User: The target is a Fur family transcriptional regulator from Streptomyces, and the binder is a 94-residue minibinder.
Target sequence: MRRVRPKPQRRRRGRERVAERRADVIAALKENAGFLTASELHATMVRSGNTIGLTTVYRALARAEREGLLEAVRQDGGARAYRHLPQVHAHHLTCRECGHGVLFASAEFEAWVETLGQRYGFLDVRHAVSATGTCSGCTTALNPDSD
Starting binder sequence: MRLRFGDDSVSLFRRNEDGELDQVWSVEERERGMALNVPDPDDPGDVPDFPLDDDVVRGLRNSLLAIDPDDPDIRRALRLLDRLYREDQRARRQ
Everything said here about structure, contacts and binding comes from computational prediction, not from measurement. Take asparagine in place of aspartate at binder position 18, in a loop. Where does the aspartate 18 to asparagine variant stand relative to the starting design in predicted binding?

Model: Level with it, by prediction, so the starting design remains the current lead. Asp18 forms a salt bridge with target Arg10. Asn18 has no charge and keeps no lasting contact with the target, and the neighbouring binder residue Glu17 also loses its contact with Arg10. The level result suggests that this charge pair adds little.

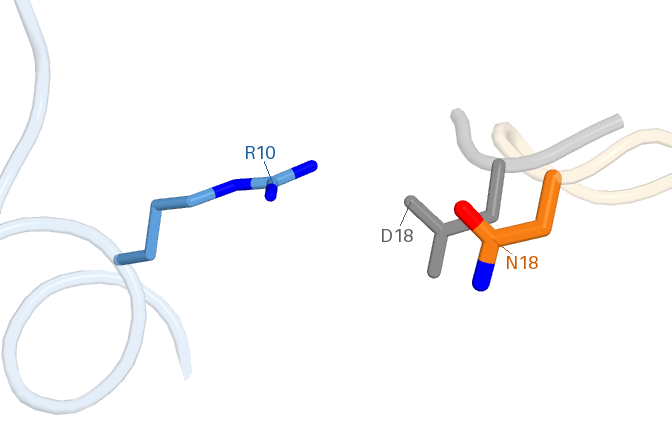
Close-up of aspartate 18 to asparagine, with the old side chain in gray, the new one in orange and target Arg10 in blue. Dashes in these pictures mark polar contacts in a single prediction; only those that persist from model to model count as bonds in the text.

User: Next is binder position 53, in the loop just before the first helix, where Asp53 rests against target Ala79. How is the predicted favourability of binding affected by aspartate 53 to tyrosine?

Model: It is predicted to go down sharply, and the lead is unchanged. The model can't place this variant on the target with any confidence, so there are no new contacts to compare. A likely reason is that tyrosine is much bulkier than aspartate and lacks its negative charge.

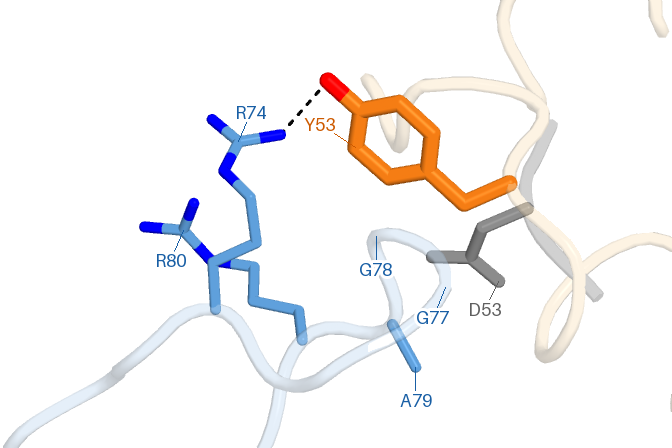
Close-up of aspartate 53 to tyrosine, with target residues Arg74, Gly77, Gly78, Ala79 and Arg80.

User: Two residues on, at the start of the helix, the side chain of Asp55 hydrogen-bonds to target Thr37 and Ser39 and to the backbone of Ser39. What is the effect of aspartate 55 to serine on predicted binding?

Model: Negative, and strongly so in the prediction; the lead stays as it was. Again the model finds no placement it trusts, so the fate of each hydrogen bond can't be read. Serine is polar too, but it is shorter and uncharged, which probably leaves it a poor stand-in for aspartate here.

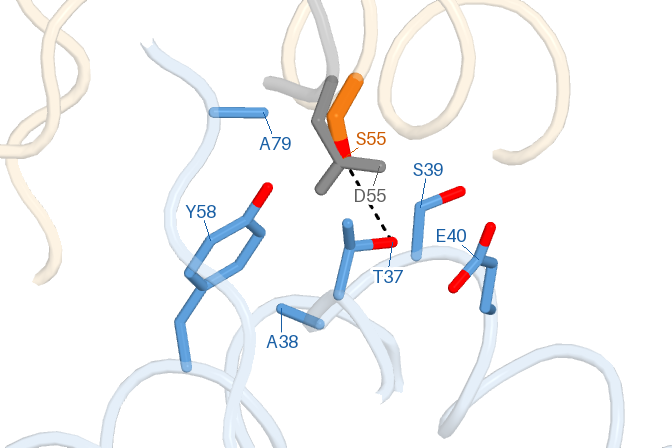
Close-up of aspartate 55 to serine, with target residues Thr37, Ala38, Ser39, Glu40 and Tyr58.

User: Pro41 lies in a binder loop, against target Arg59. Estimate whether proline 41 to serine improves, impairs or maintains binding.

Model: It likely impairs binding, by a clear margin, so the lead is kept. Pro41 covers part of Arg59, while Ser41 has no stable contact with the target. Serine is smaller and more polar, and seems to give up the surface that proline offers to the arginine.

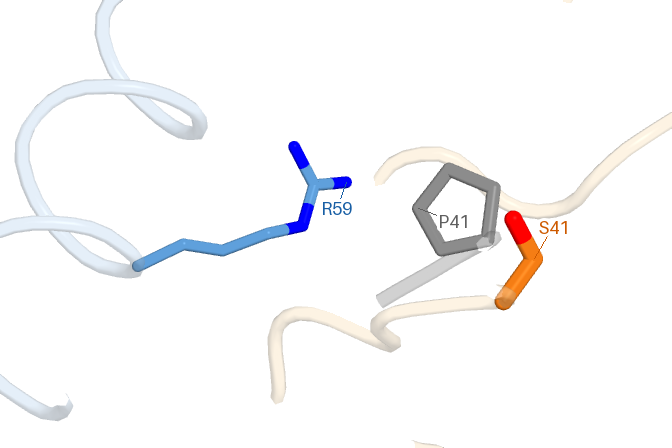
Close-up of proline 41 to serine, with target Arg59.

User: Further along that loop, Asp46 forms a salt bridge with target Arg66. Where does the aspartate 46 to tryptophan variant stand against the current lead in predicted binding?

Model: Ahead of it, by a clear margin in the prediction, and it becomes the current lead. Trp46 gives up the salt bridge but lies against Ala62, Arg63 and Arg66 of the target. Binder Asp43 now pairs with Arg66, so that arginine still has an acidic partner. A large aromatic side chain can sit well against both alanine and arginine, which may be why the exchange pays.

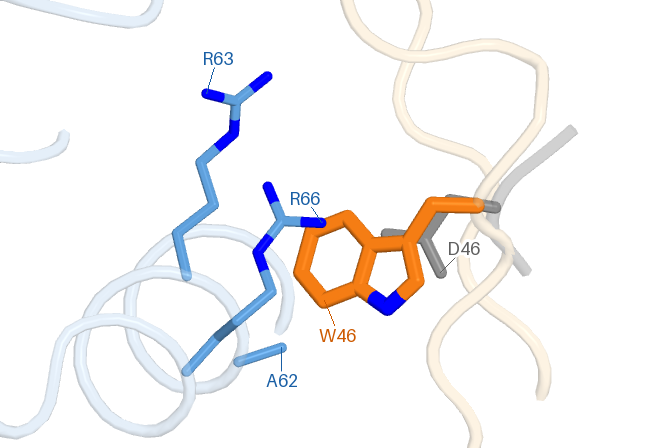
Close-up of aspartate 46 to tryptophan, with target residues Ala62, Arg63 and Arg66.

User: With Trp46 in place, go back to position 53, where aspartate still touches Ala79. How does aspartate 53 to glutamine affect the predicted favourability of binding?

Model: It goes down, by a large amount in the prediction, and the Trp46 design stays in the lead. Gln53 only grazes target Gly77 and Gly78, and the contact with Ala79 is gone. Nearby, binder Asp55 loses its hydrogen bond to the backbone of Ser39. Glutamine is polar but neutral, and, like tyrosine, it fails here, so the negative charge may be what matters.

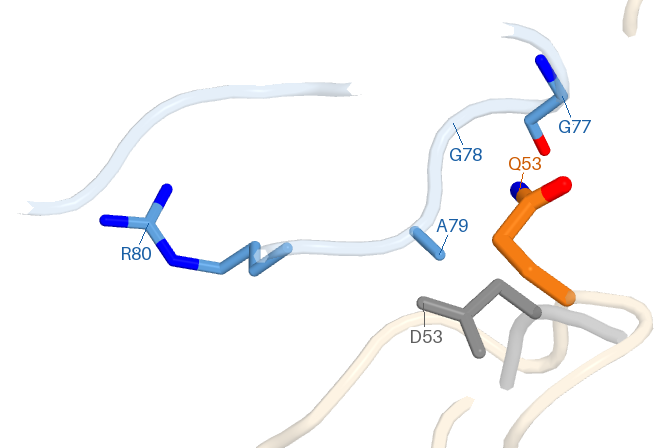
Close-up of aspartate 53 to glutamine, with target residues Gly77, Gly78, Ala79 and Arg80.

User: Glu17 is in a binder loop, and in the current lead it has no lasting contact with the target. What does glutamate 17 to arginine do to predicted binding?

Model: Nothing: the prediction is neutral, and the lead is unchanged. Arg17 makes no stable contact either. Reversing the charge might be expected to hurt near target Arg10 and Arg13, but the side chain seems too loosely engaged for that to count.

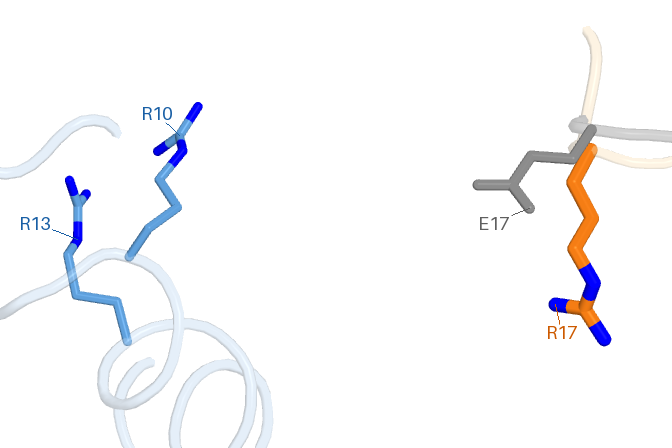
Close-up of glutamate 17 to arginine, with target residues Arg10 and Arg13.

User: At the same loop position, estimate whether glutamate 17 to phenylalanine improves, impairs or maintains binding.

Model: It likely maintains binding, so the lead is again unchanged. Phe17 just brushes target Arg10. Elsewhere, binder Asp40 loses its contact with Arg59, with no visible cost in the prediction. Acidic, basic and aromatic side chains all rank alike at this position, which suggests it lies at the edge of the interface.

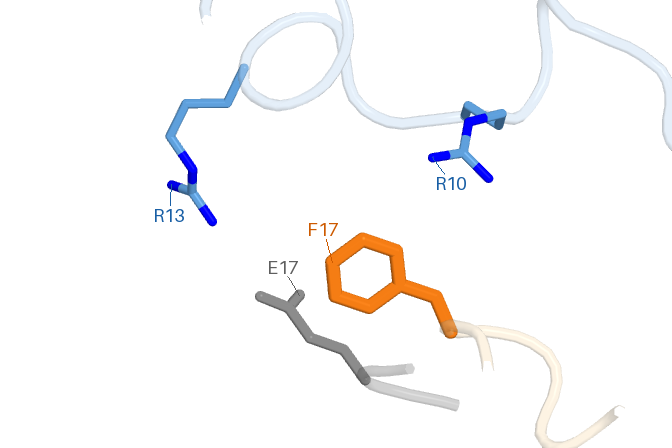
Close-up of glutamate 17 to phenylalanine, with target residues Arg10 and Arg13.

User: Leu3 is in the binder's first strand and doesn't touch the target. Where does the leucine 3 to phenylalanine variant stand relative to the current lead?

Model: Level with it in predicted binding, and the lead is kept. Neither Leu3 nor Phe3 reaches the target. Swapping one hydrophobic side chain for a larger one so far from the interface would be expected to change little.

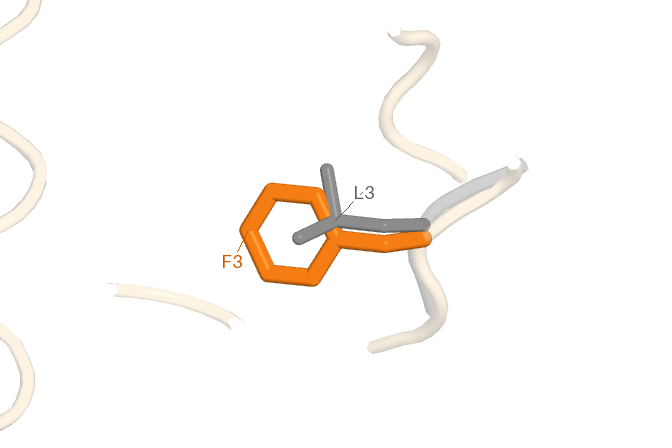
Close-up of leucine 3 to phenylalanine, where no target residue is close enough to be drawn.

User: Asp54 opens the binder's first helix, between Asp53 and Asp55, and has only a faint contact with target Gly77 and Ala79. How is the predicted favourability of binding affected by aspartate 54 to tyrosine?

Model: It goes up clearly in the prediction, and the design with both Trp46 and Tyr54 becomes the current lead. Tyr54 settles firmly against Gly77 and Ala79, the two residues that Asp54 only skimmed. These are small residues, and the larger aromatic side chain probably covers them better.

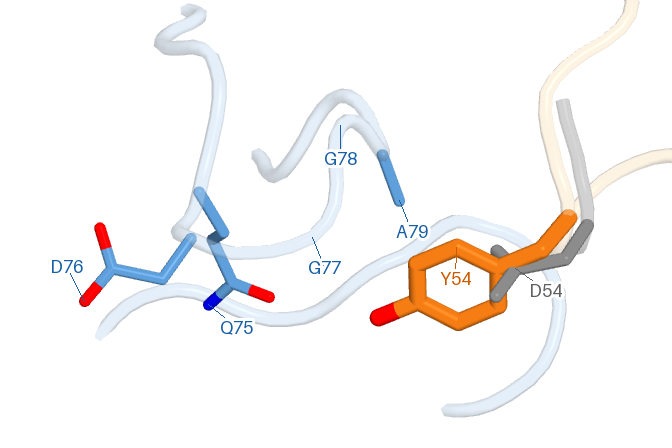
Close-up of aspartate 54 to tyrosine, with target residues Gln75, Asp76, Gly77, Gly78 and Ala79.

User: Further along that helix, Leu60 comes just within reach of target Leu54. What is the effect of leucine 60 to glycine on predicted binding?

Model: Negative, and by a wide margin in the prediction, so the lead stays. The model has no trustworthy placement for this variant. So slight a contact hardly accounts for so large a drop. Glycine tends to loosen helices, so the damage may lie in the binder's own fold.

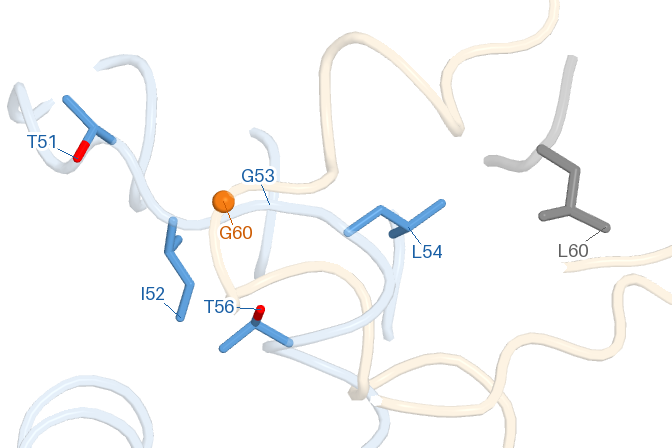
Close-up of leucine 60 to glycine, the variant laid onto the earlier design's pose, with target residues Thr51, Ile52, Gly53, Leu54 and Thr56.

User: Back in the loop, Pro41 still lies against target Arg59. Estimate whether proline 41 to glycine improves, impairs or maintains binding.

Model: It likely impairs binding, and severely, so the lead is kept. Gly41 has no stable contact with the target, the whole binder shifts in the model, and binder Trp25 comes away from Thr55. Both serine and glycine lose the contact with Arg59. Glycine is also the more flexible of the two, which may add to the harm.

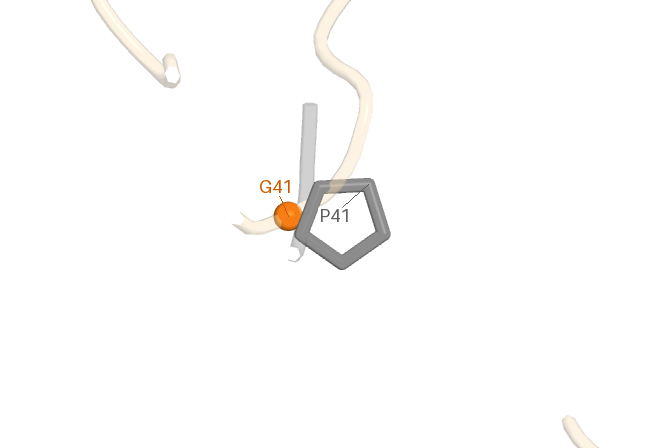
Close-up of proline 41 to glycine, the old binder laid onto the new pose, where no target residue is close enough to be drawn.

User: In the current lead, the side chain of Asp55 hydrogen-bonds to Thr37 and Ser39 and to the backbones of Ala38 and Ser39, while its own backbone also bonds to Ser39. Where does the aspartate 55 to glycine variant stand against that lead?

Model: Far behind it in predicted binding, so the lead is unchanged. Gly55 has no side chain to make those bonds and merely skims Ser39. The losses spread: binder Val24 leaves Thr55, and Tyr54 leaves Gly77 and Ala79. Binder Arg32 also ends up near target Arg74, a pairing of like charges. Serine failed here too, so a polar group alone doesn't seem to be enough.

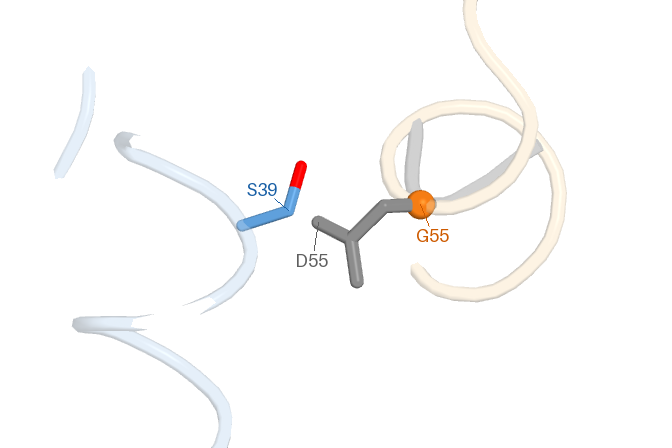
Close-up of aspartate 55 to glycine, the old binder laid onto the new pose, with target Ser39.

User: In this lead, the side chain of Asp53 touches Ala79 and hydrogen-bonds to the backbone of Arg80. How does aspartate 53 to alanine affect the predicted favourability of binding?

Model: It goes down, again by a large amount in the prediction, and the lead stays. Ala53 still touches Ala79 but can't make the hydrogen bond to Arg80. Tyr54 also loses its hold on Gly77 and Ala79, and Asp55 its bond to the backbone of Ala38. Tyrosine, glutamine and alanine differ widely in size, yet all fail, and all lack aspartate's charge.

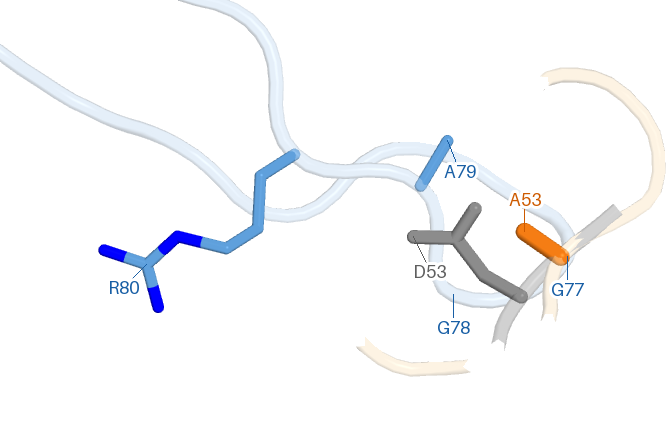
Close-up of aspartate 53 to alanine, with target residues Gly77, Gly78, Ala79 and Arg80.

User: Leu36 is in the binder's fourth strand, against target Tyr58. What does leucine 36 to tryptophan do to predicted binding?

Model: Harm: the prediction is strongly negative, and the lead is kept. Yet Trp36 touches Leu54 and Thr55 as well as Tyr58. Asp43 gains a salt bridge with Arg63, Phe50 a contact with Ala62, and Asp55 a hydrogen bond to Tyr58. The only listed loss is Val24 against Thr55. These contacts don't explain the drop; perhaps tryptophan is too large for the space leucine fills.

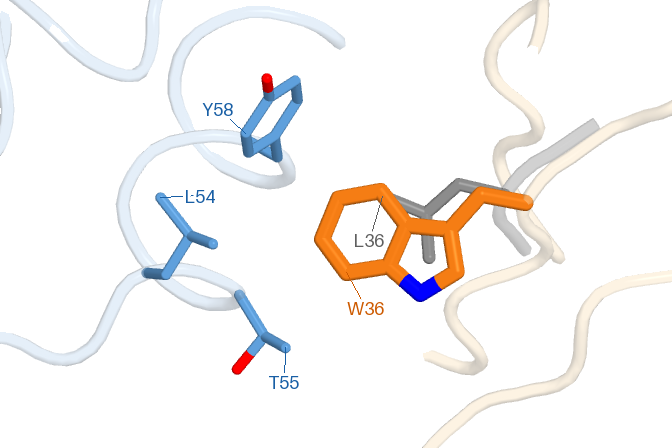
Close-up of leucine 36 to tryptophan, with target residues Leu54, Thr55 and Tyr58.

User: Phe50, in the fifth strand, also rests against target Tyr58. Estimate whether phenylalanine 50 to alanine improves, impairs or maintains binding.

Model: It likely impairs binding, by a large amount, so the lead stands. Ala50 still touches Tyr58, but with a far smaller side chain. Glu17 regains Arg10 and Asp55 gains a hydrogen bond to Tyr58, while Val24 loses Thr55. The probable cause is the loss of phenylalanine's broad hydrophobic surface.

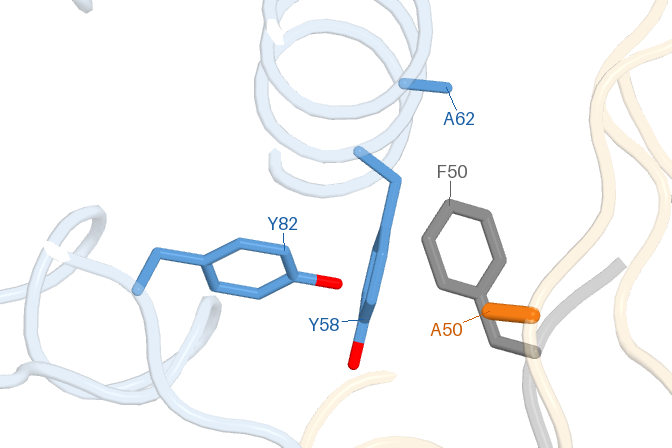
Close-up of phenylalanine 50 to alanine, with target residues Tyr58, Ala62 and Tyr82.

User: Which design is the overall best, and what does it look like?

Model: It is the starting design with two substitutions, aspartate 46 to tryptophan and aspartate 54 to tyrosine. It is predicted to bind far better than the start, and its modelled interface is confident.
Final binder sequence: MRLRFGDDSVSLFRRNEDGELDQVWSVEERERGMALNVPDPDDPGWVPDFPLDYDVVRGLRNSLLAIDPDDPDIRRALRLLDRLYREDQRARRQ

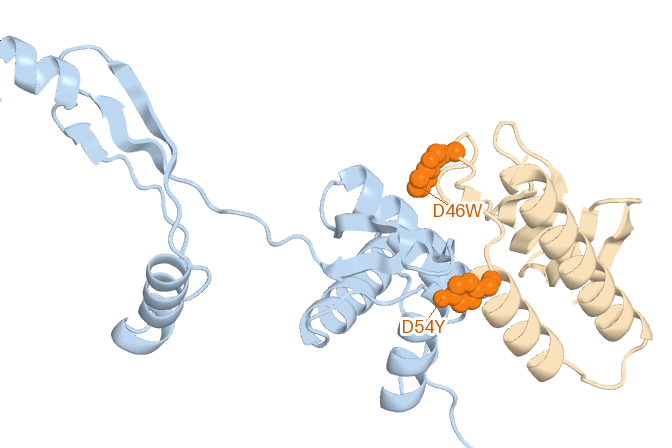
The whole final complex, target in pale blue and binder in pale orange, with the side chains that differ from the start, Trp46 and Tyr54, as orange spheres.

User: What does this target want from a binder?

Model: The predictions favor aspartate at positions 53 and 55, around the start of the first helix. Asp55 serves Thr37, Ala38 and Ser39, and Asp53 serves Ala79 and Arg80. No replacement tried at either position holds up, including polar ones.

Beside them, they favor a large aromatic at position 54, over Gly77 and Ala79. Another aromatic suits position 46, against Ala62, Arg63 and Arg66, with Asp43 close by to pair with Arg66.

They also favor keeping proline at 41 against Arg59, and hydrophobic side chains of the right size at 36 and 50 against Tyr58. More contact isn't always better, as tryptophan at 36 shows. Leu60 is best left alone, though its contacts don't say why.

Positions 3, 17 and 18 tolerate the changes tried, so they offer freedom but little predicted gain. What to avoid is glycine at 41, 55 or 60, loss of the acid at 53 or 55, and trimming the aromatic at 50.